Student: How does a helical minibinder hold a surface where exposed aromatic and aliphatic side chains lie among arginines and lysines? That is the problem posed by this reverse transcriptase zinc-binding domain-containing protein from Fagus sylvatica.

The target sequence is: MRALRSVLSILLSPNQPHLTFHGGLWKAKVPSRVAFFIWTASLGKILTTDNLRRRRVIILDWCCLCKADGESVNHLLLHCPVARDIWNLVCSLFGVSRVMPRGVMDLLFCWNGSLGSREAGKIWKMIPHCLMWCLWCERNSRIFNGEETSIPALKFRFLQALFEWLKASDLISSKSISEMLMLCYF

The starting binder is: ELEKILKFSFDDQYERLEIMDKYDEMDDESIELFYEANKINFQIDQIAEELERNEDDDDDDDDDDEELYKELIKLVIERKKIMEELKEKLQ

In silico complex, binder last:
Amino acid sequence: MRALRSVLSILLSPNQPHLTFHGGLWKAKVPSRVAFFIWTASLGKILTTDNLRRRRVIILDWCCLCKADGESVNHLLLHCPVARDIWNLVCSLFGVSRVMPRGVMDLLFCWNGSLGSREAGKIWKMIPHCLMWCLWCERNSRIFNGEETSIPALKFRFLQALFEWLKASDLISSKSISEMLMLCYF
Amino acid sequence: ELEKILKFSFDDQYERLEIMDKYDEMDDESIELFYEANKINFQIDQIAEELERNEDDDDDDDDDDEELYKELIKLVIERKKIMEELKEKLQ
């Protein structure tokens, strides 16, 4: 409760830049640490290597997921080939074609819409939070622990986390990941 | 109970955001402290996720969860100490 009041105090302060934050991000049924991560990522304020490199103090690798381009918030979470692979999985599951926007904030604004069934819509709504969180966790695991997950295993980890979050919030009645995925086709 | 332990960490997360706005002004020692705090935060997040997974399991192993809670509390205290040192340097 106090920590939530602290965040609300920031949001309500007239002198805070970046306080034009939509309440929907904070109202998503995800763990509080994920909601805070999404908020700070949408502001470009997570500690990616481009933020570290501005000081030229730290010898930095390129993006540790793709190992081919520089790491920024928007690269890591949206445009990295590894990230795109998982976003493409989502698009395939729902039978949609979406052009990814430039930034995380724009993604969250554009990720609206009902997809017909109530359960499919609840899955859709949670996907950006879960997907970006899984990418962030894999990035941190590689940087801090030297532990890598293959792309197929990362996709499974994303689907598993998505299922677990939806079940913990009582948003779906599915008993398995397979049943959850069947909801996406309709 | 997990939410209670992590509730205190929202104030630390706000402080991390404020410090990020001052990042270009930080000396090397301050940057190292900030990096260490972020590493500890990742460790806290990993433990929190494991504990959340165990809460949904009907077959709880209290001994395993107890060790995770001990480590979580230790990490939260360590992060707070680092953040206080960092704030003193950034006055």
């Amino acid at each position: 409760m106090r920590a939530l009041r602290s965040v609300l105090s920031i949001l309500l302060s007239p002198n805070q830049p970046h306080l034009t934050f939509h309440g929907g991000l904070w109202k998503a049924k995800v763990p509080s640490r994920v909601a805070f991560f999404i908020w700070t990522a949408s502001l470009g304020k997570i500690l990616t290597t481009d933020n570290l490199r501005r000081r030229r103090v730290i010898i930095l690798d390129w993006c540790c997921l793709c190992k081919a381009d520089g790491e920024s918030v928007n690269h890591l979470l949206l445009h990295c080939p590894v990230a795109r692979d998982i976003w493409n999985l989502v698009c395939s599951l729902f039978g949609v074609s979406r052009v990814m926007p430039r930034g995380v904030m724009d993604l969250l604004f554009c990720w609206n819409g009902s997809l017909g069934s109530r359960e499919a819509g609840k899955i859709w709504k949670m996907i950006p939070h879960c997907l970006m969180w899984c990418l962030w966790c894999e990035r941190n695991s590689r940087i801090f622990n030297g532990e890598e997950t293959s792309i197929p295993a990362l996709k499974f980890r994303f689907l598993q986390a998505l299922f677990e979050w939806l079940k913990a919030s009582d948003l779906i009645s599915s008993k398995s990941i397979s049943e959850m995925l069947m909801l996406c086709y309709f | 109970e997990l939410e209670k332990i992590l509730k205190f960490s929202f104030d630390d997360q706000y402080e991390r955001l404020e410090i990020m706005d001052k990042y270009d002004e930080m000396d090397d020692e301050s940057i190292e402290l900030f990096y260490e705090a972020n590493k500890i935060n990742f460790q806290i997040d990993q433990i929190a996720e494991e504990l959340e997974r165990n809460e949904d399991d009907d077959d709880d192993d209290d001994d395993d969860d107890e060790e995770l809670y001990k480590e979580l509390i230790k990490l939260v205290i360590e992060r707070k100490k680092i953040m206080e040192e960092l704030k003193e340097k950034l006055q």

Tutor: It has to cover greasy patches while accommodating the charges beside them. Initially, binder helix 1 lies against target F36, W39 and K45, while helix 2 runs past target L47, F144, W133 and R33. The structures here are all computed, so every effect on binding is a prediction, not a measurement.

Student: Each candidate alters the working design, the best binder so far. What happens with M20->D, Y23->L and Y35->N?

Tutor: They give a predicted loss. Binder D20 forms salt bridges with target K45 and R55, but gives up methionine's packing on L47. Binder L23 lacks tyrosine's contact with target L52, N35 leaves target F144, and the pose shifts. The new charge pairs apparently cannot make up for the surrendered packing.

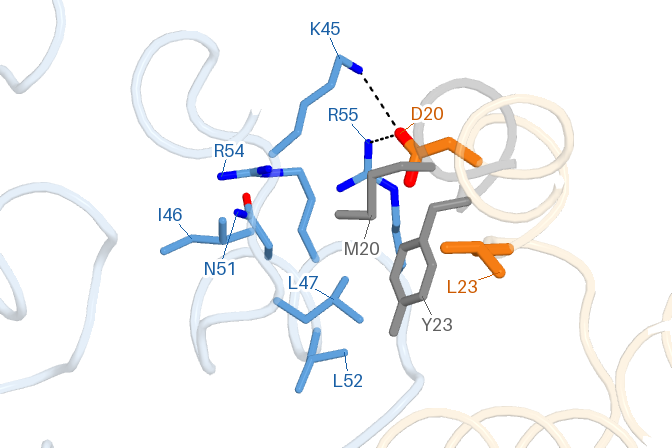
M20->D and Y23->L near target K45, L47, L52 and R55, with old side chains gray, new ones orange and target residues blue. In every panel, a dashed line is a polar contact in that particular model; the discussion ignores those that don't recur across predictions.

Student: What about D11->P, D28->E, K39->T and E52->D?

Tutor: The predicted loss is large, with no reliable binding pose. Binder K39 had rested on target F144, and E52 had paired with target R33. Shorter side chains may not reach, and proline could disrupt helix 1, but these effects cannot be separated.

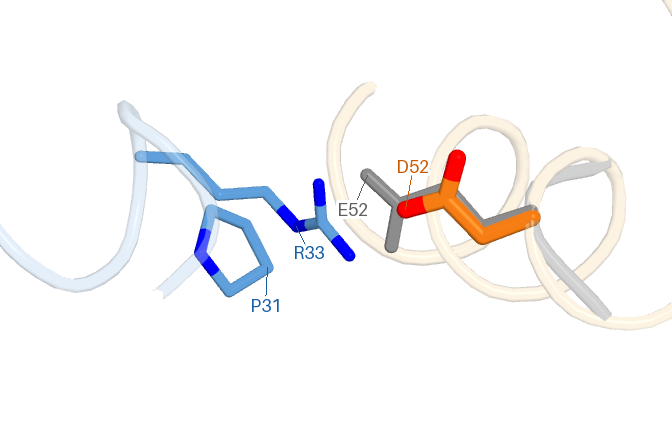
E52->D near target P31 and R33, with the variant laid onto the earlier pose.

Student: And D56->L alone?

Tutor: That brings a predicted gain and becomes the working design. The aspartate only grazed target A168, whereas leucine packs against both A168 and E164. It probably helps to add nonpolar surface while removing a negative charge near that glutamate.

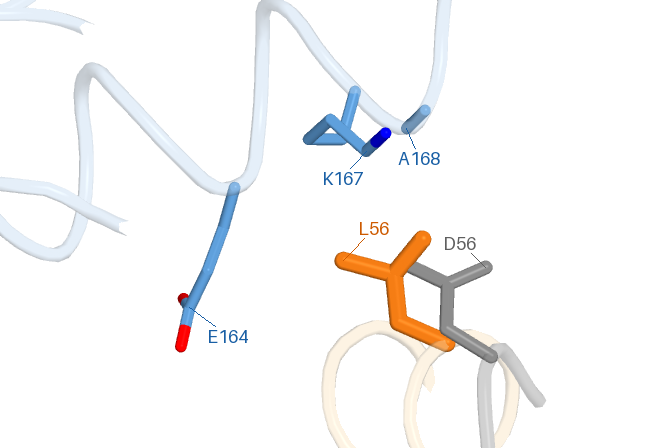
D56->L beside target E164, K167 and A168.

Student: How do E3->D, M20->K, A48->R and R53->Y fare?

Tutor: They produce a large predicted loss, and the binder finds no dependable placement. Binder M20 had packed on target K45, I46 and L47, and A48 sat close to target R33, so both new positive charges could meet repulsion. Tyrosine also cannot reproduce binder R53's salt bridge to target E164.

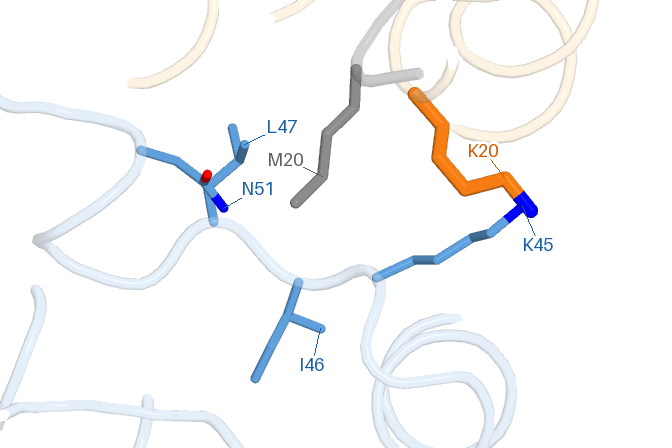
M20->K near target K45, I46 and L47, with the variant laid onto the earlier pose.

Student: Suppose we take Y14->V, F34->Y and Y35->D?

Tutor: The result is a predicted loss, with a shifted pose. Binder Y14 had touched target L8 and F36, and Y35 had covered target F144; neither replacement keeps a steady contact. Binder Y34 still meets target L47, so the two vanished rings are the likelier cause.

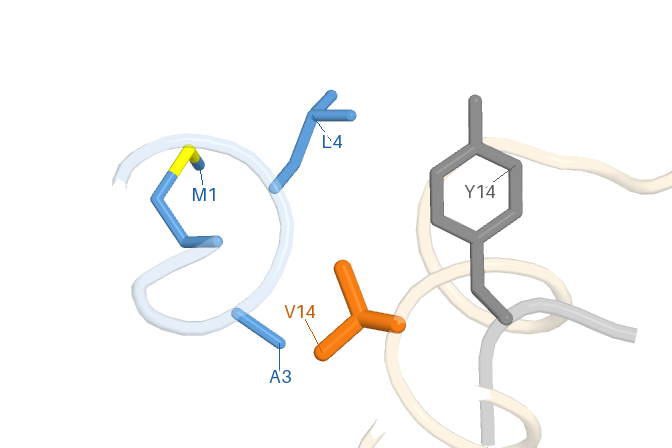
Y14->V with target M1, A3 and L4, the old binder laid onto the new pose.

Student: What does E52->Q do?

Tutor: It leads to a predicted loss. The salt bridge to target R33 becomes a hydrogen bond, and the binder shifts. Glutamine is nearly the same size as glutamate, which suggests that the charge itself matters.

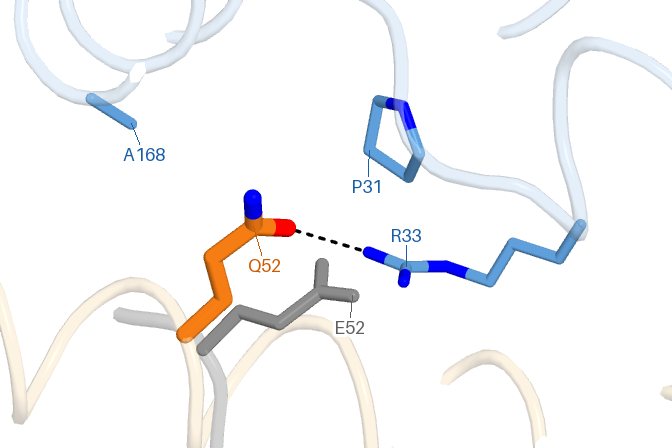
E52->Q near target P31, R33 and A168.

Student: And F10->Y, E32->Y and A48->S?

Tutor: Together they make a predicted loss. Binder F10 had packed on target L11, but Y10 has no lasting partner, and neither does Y32. Binder S48 does meet target R33, yet the pose moves and binder N38 leaves target L47. The added hydroxyl at position 10 may suit its nonpolar surroundings poorly.

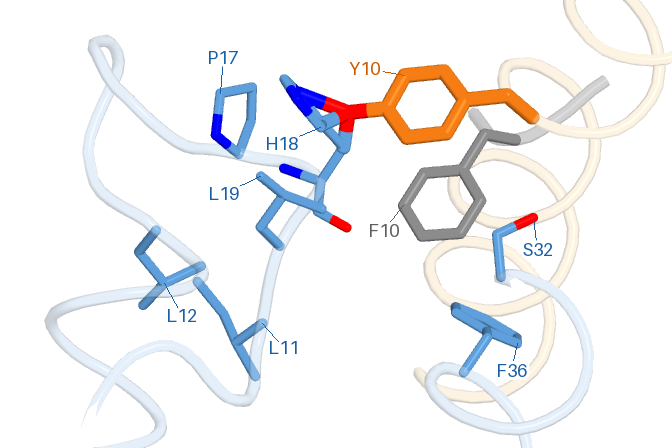
F10->Y near target L11, L12, S32 and F36.

Student: What comes of M20->L, Y35->W, E49->D and L56->Q?

Tutor: A predicted loss. Binder W35 adds target L52 to its F144 contact, but the other positions give ground. Binder L20 keeps only target L47, and Q56 only target A168. Binder D49 still pairs with target R33 but loses both packing and a hydrogen bond to target W133, plausibly because it is one carbon shorter.

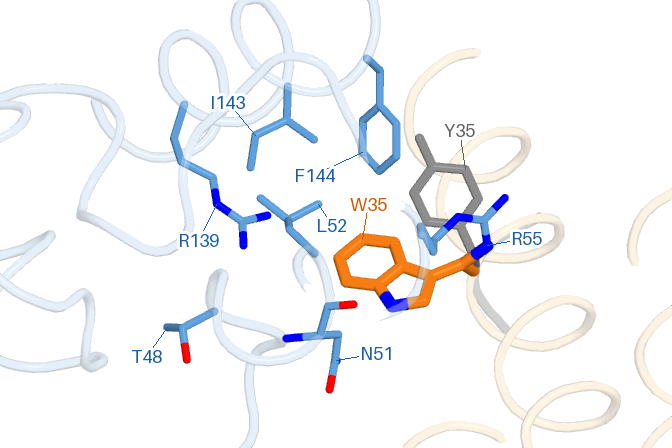
Y35->W near target L52, I143 and F144.

Student: How about K7->A, L17->F, M20->Q and M83->L?

Tutor: This candidate shows a predicted gain, and all four changes enter the working design. Binder F17 keeps leucine's contacts with target F36, T40 and K45 and also reaches W39. Binder Q20 hydrogen-bonds to the backbone of target K45 while still packing on L47. Positions 7 and 83 have no steady target contact, so the ring and amide are the likelier contributors, though neither is isolated.

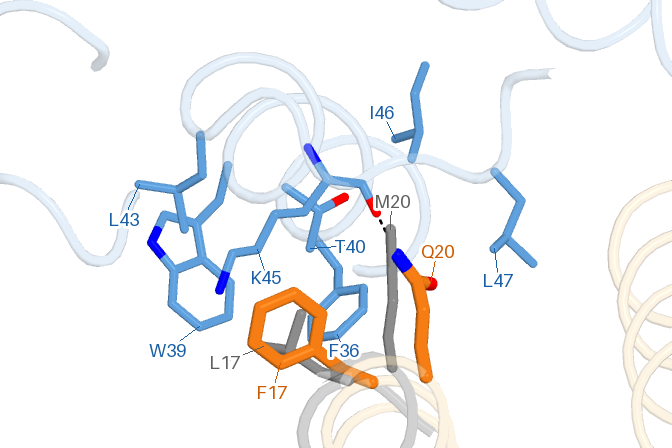
L17->F and Q20 from M20->Q, among target F36, W39, T40, K45 and L47.

Student: What follows from Y23->H, D24->N, M26->I and F42->V?

Tutor: A large predicted loss follows, in a different pose. Binder F42 had lain against target C137, N140, S141 and F144, while valine holds none of them. Binder H23 leaves target L52 and R55, and I26 lands on target F36, having lost methionine's backbone hydrogen bond to R55. Removing the ring at 42 may unseat helix 2, but the other changes could contribute.

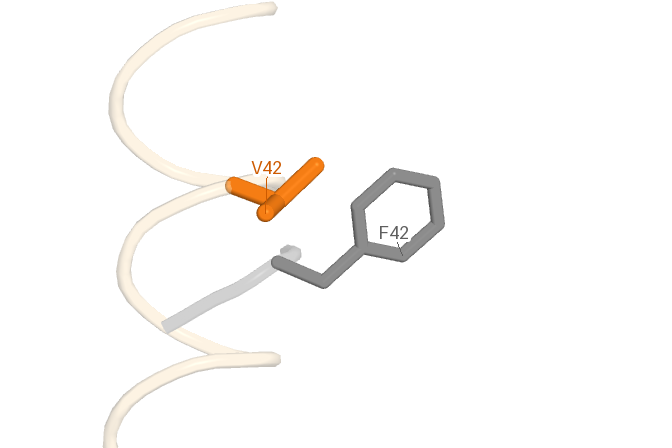
F42->V, with the old binder laid onto the new pose and no target residue close enough to draw.

Student: And Y35->W by itself?

Tutor: Predicted binding is about unchanged, so tyrosine stays. Tryptophan reaches target I58 and I143 as well as F144, but binder F10 loses target L8, and E49 loses its packing on target R33. A larger ring seems to be tolerated without paying off.

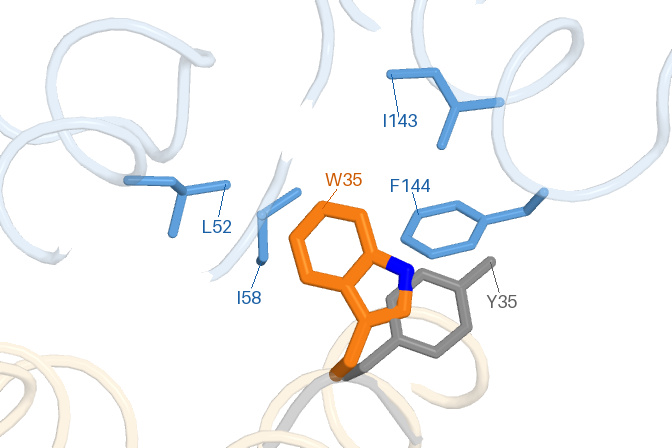
Y35->W near target L52, I58, I143 and F144.

Student: What about L56->G?

Tutor: Here there is a predicted loss. Leucine lay against target E164, K167 and A168, and glycine keeps none of those contacts. It may also loosen the helix. Since glycine is uncharged too, leucine seems to offer more than the mere absence of aspartate.

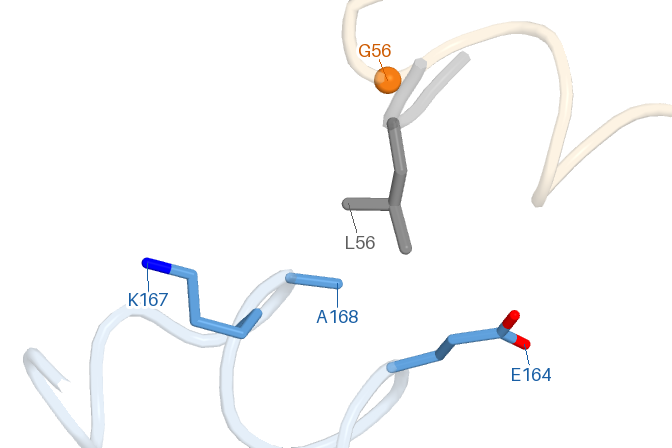
L56->G beside target E164, K167 and A168.

Student: Where do F10->M, D21->E and Y23->M take us?

Tutor: To a predicted gain, and all three are carried forward. Binder M10 trades target L8 for S32 while keeping F36, which binder Y14 now touches too. Binder E21 retains the salt bridge to target K45 and adds packing against it. Binder M23 stays on target R55 and exchanges L52 for V57. Flexible chains may settle more easily here, though the credit belongs to the set.

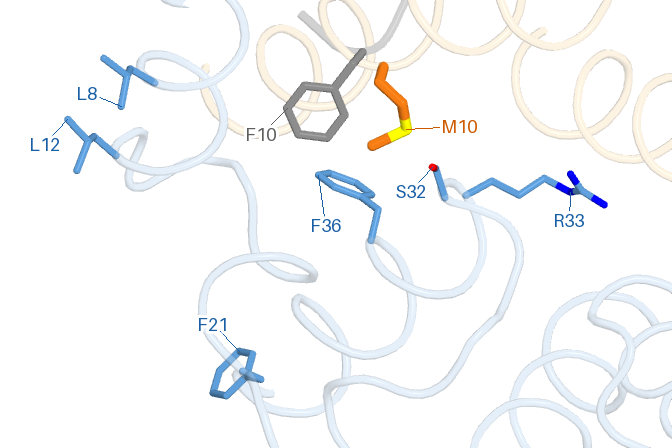
F10->M near target L8, S32 and F36.

Student: What is the effect of F17->R?

Tutor: It causes a large predicted loss, leaving no credible pose. The phenylalanine had nestled among target F36, W39, T40 and K45. Arginine would bring a positive charge into that largely nonpolar patch, beside a lysine, which probably explains the result.

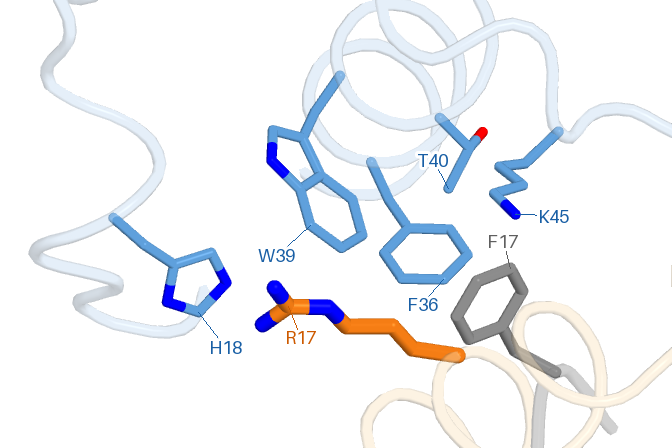
F17->R near target F36, W39, T40 and K45.

Student: And I31->F?

Tutor: The predicted loss is large, and no placement is trustworthy. Isoleucine had packed on target V57. A rigid ring might crowd that spot or disturb the binder's own helices, but this one contact does not explain so big an effect.

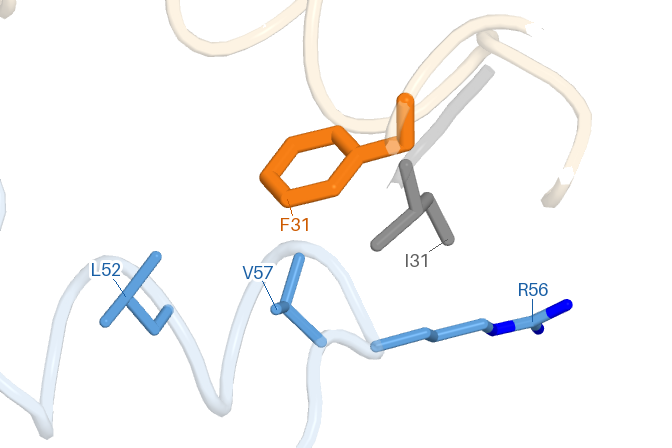
I31->F near target L52, R56 and V57, with the variant laid onto the earlier pose.

Student: How do Q20->E, K39->L and L56->Y turn out?

Tutor: They amount to a large predicted loss, without a well-defined complex. Glutamate lacks the amide with which binder Q20 could donate a hydrogen bond to the target K45 backbone. Binder K39's fit on target F144 and L56's on target E164 and A168 are altered too, so the cause is uncertain.

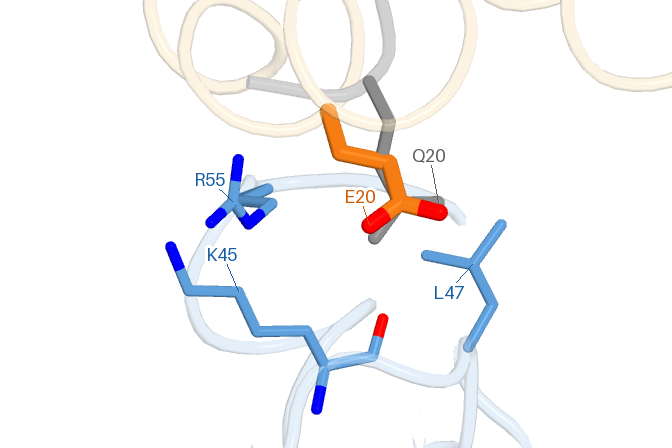
Q20->E near target K45, L47 and R55, with the variant laid onto the earlier pose.

Student: What does D45->A do?

Tutor: It yields a large predicted loss. Aspartate had packed against target R33 and W133; alanine meets target R55 instead as the pose shifts. Binder F17 also loses target W39, and I31 loses target V57. The aspartate may help position the whole binder, perhaps through attraction to R33, although it shows no salt bridge.

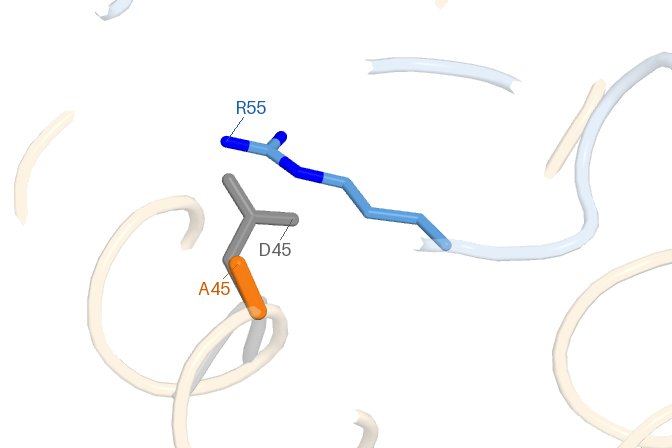
D45->A with target R55, the old binder laid onto the new pose.

Student: Which design comes out best overall?

Tutor: The one combining K7->A, F10->M, L17->F, M20->Q, D21->E, Y23->M, D56->L and M83->L. It shows a large predicted gain over the start, with a confidently modelled interface.

Its sequence is: ELEKILAFSMDDQYERFEIQEKMDEMDDESIELFYEANKINFQIDQIAEELERNELDDDDDDDDDEELYKELIKLVIERKKILEELKEKLQ

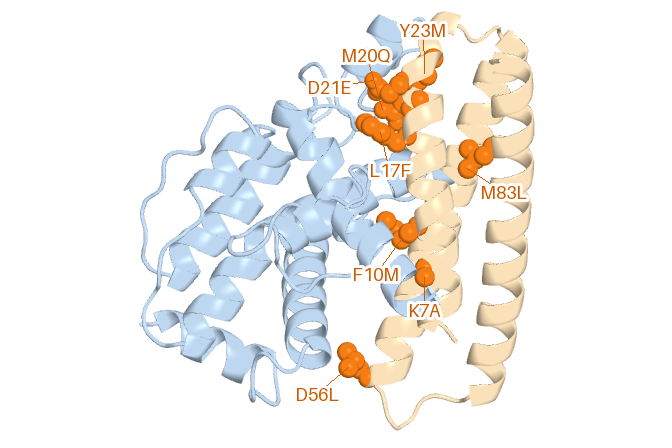
The final complex, with the target pale blue, the binder pale orange and side chains that differ from the start as orange spheres.

Student: So what does this target want from a binder?

Tutor: The predictions favor nonpolar packing with carefully placed acids. Single changes give the clearest support to binder F17 by target F36 and W39, I31 against target V57, L56 against target E164 and A168, and D45 and E52 beside target R33. Binder position 35 accepts either tyrosine or tryptophan over target F144.

Evidence from combined changes is less certain. It favors binder F42 against target C137 through F144, E49 reaching target R33 and W133, and R53 paired with target E164. On helix 1, it favors methionines at 10 and 23, with neutral Q20 and acidic E21 addressing the backbone and side chain of target K45.

The predictions argue against arginine at binder position 17, phenylalanine at 31, glycine at 56 and neutralizing 45 or 52. More tentatively, they discourage a charge at 20 and small replacements for the rings at 14, 35 and 42.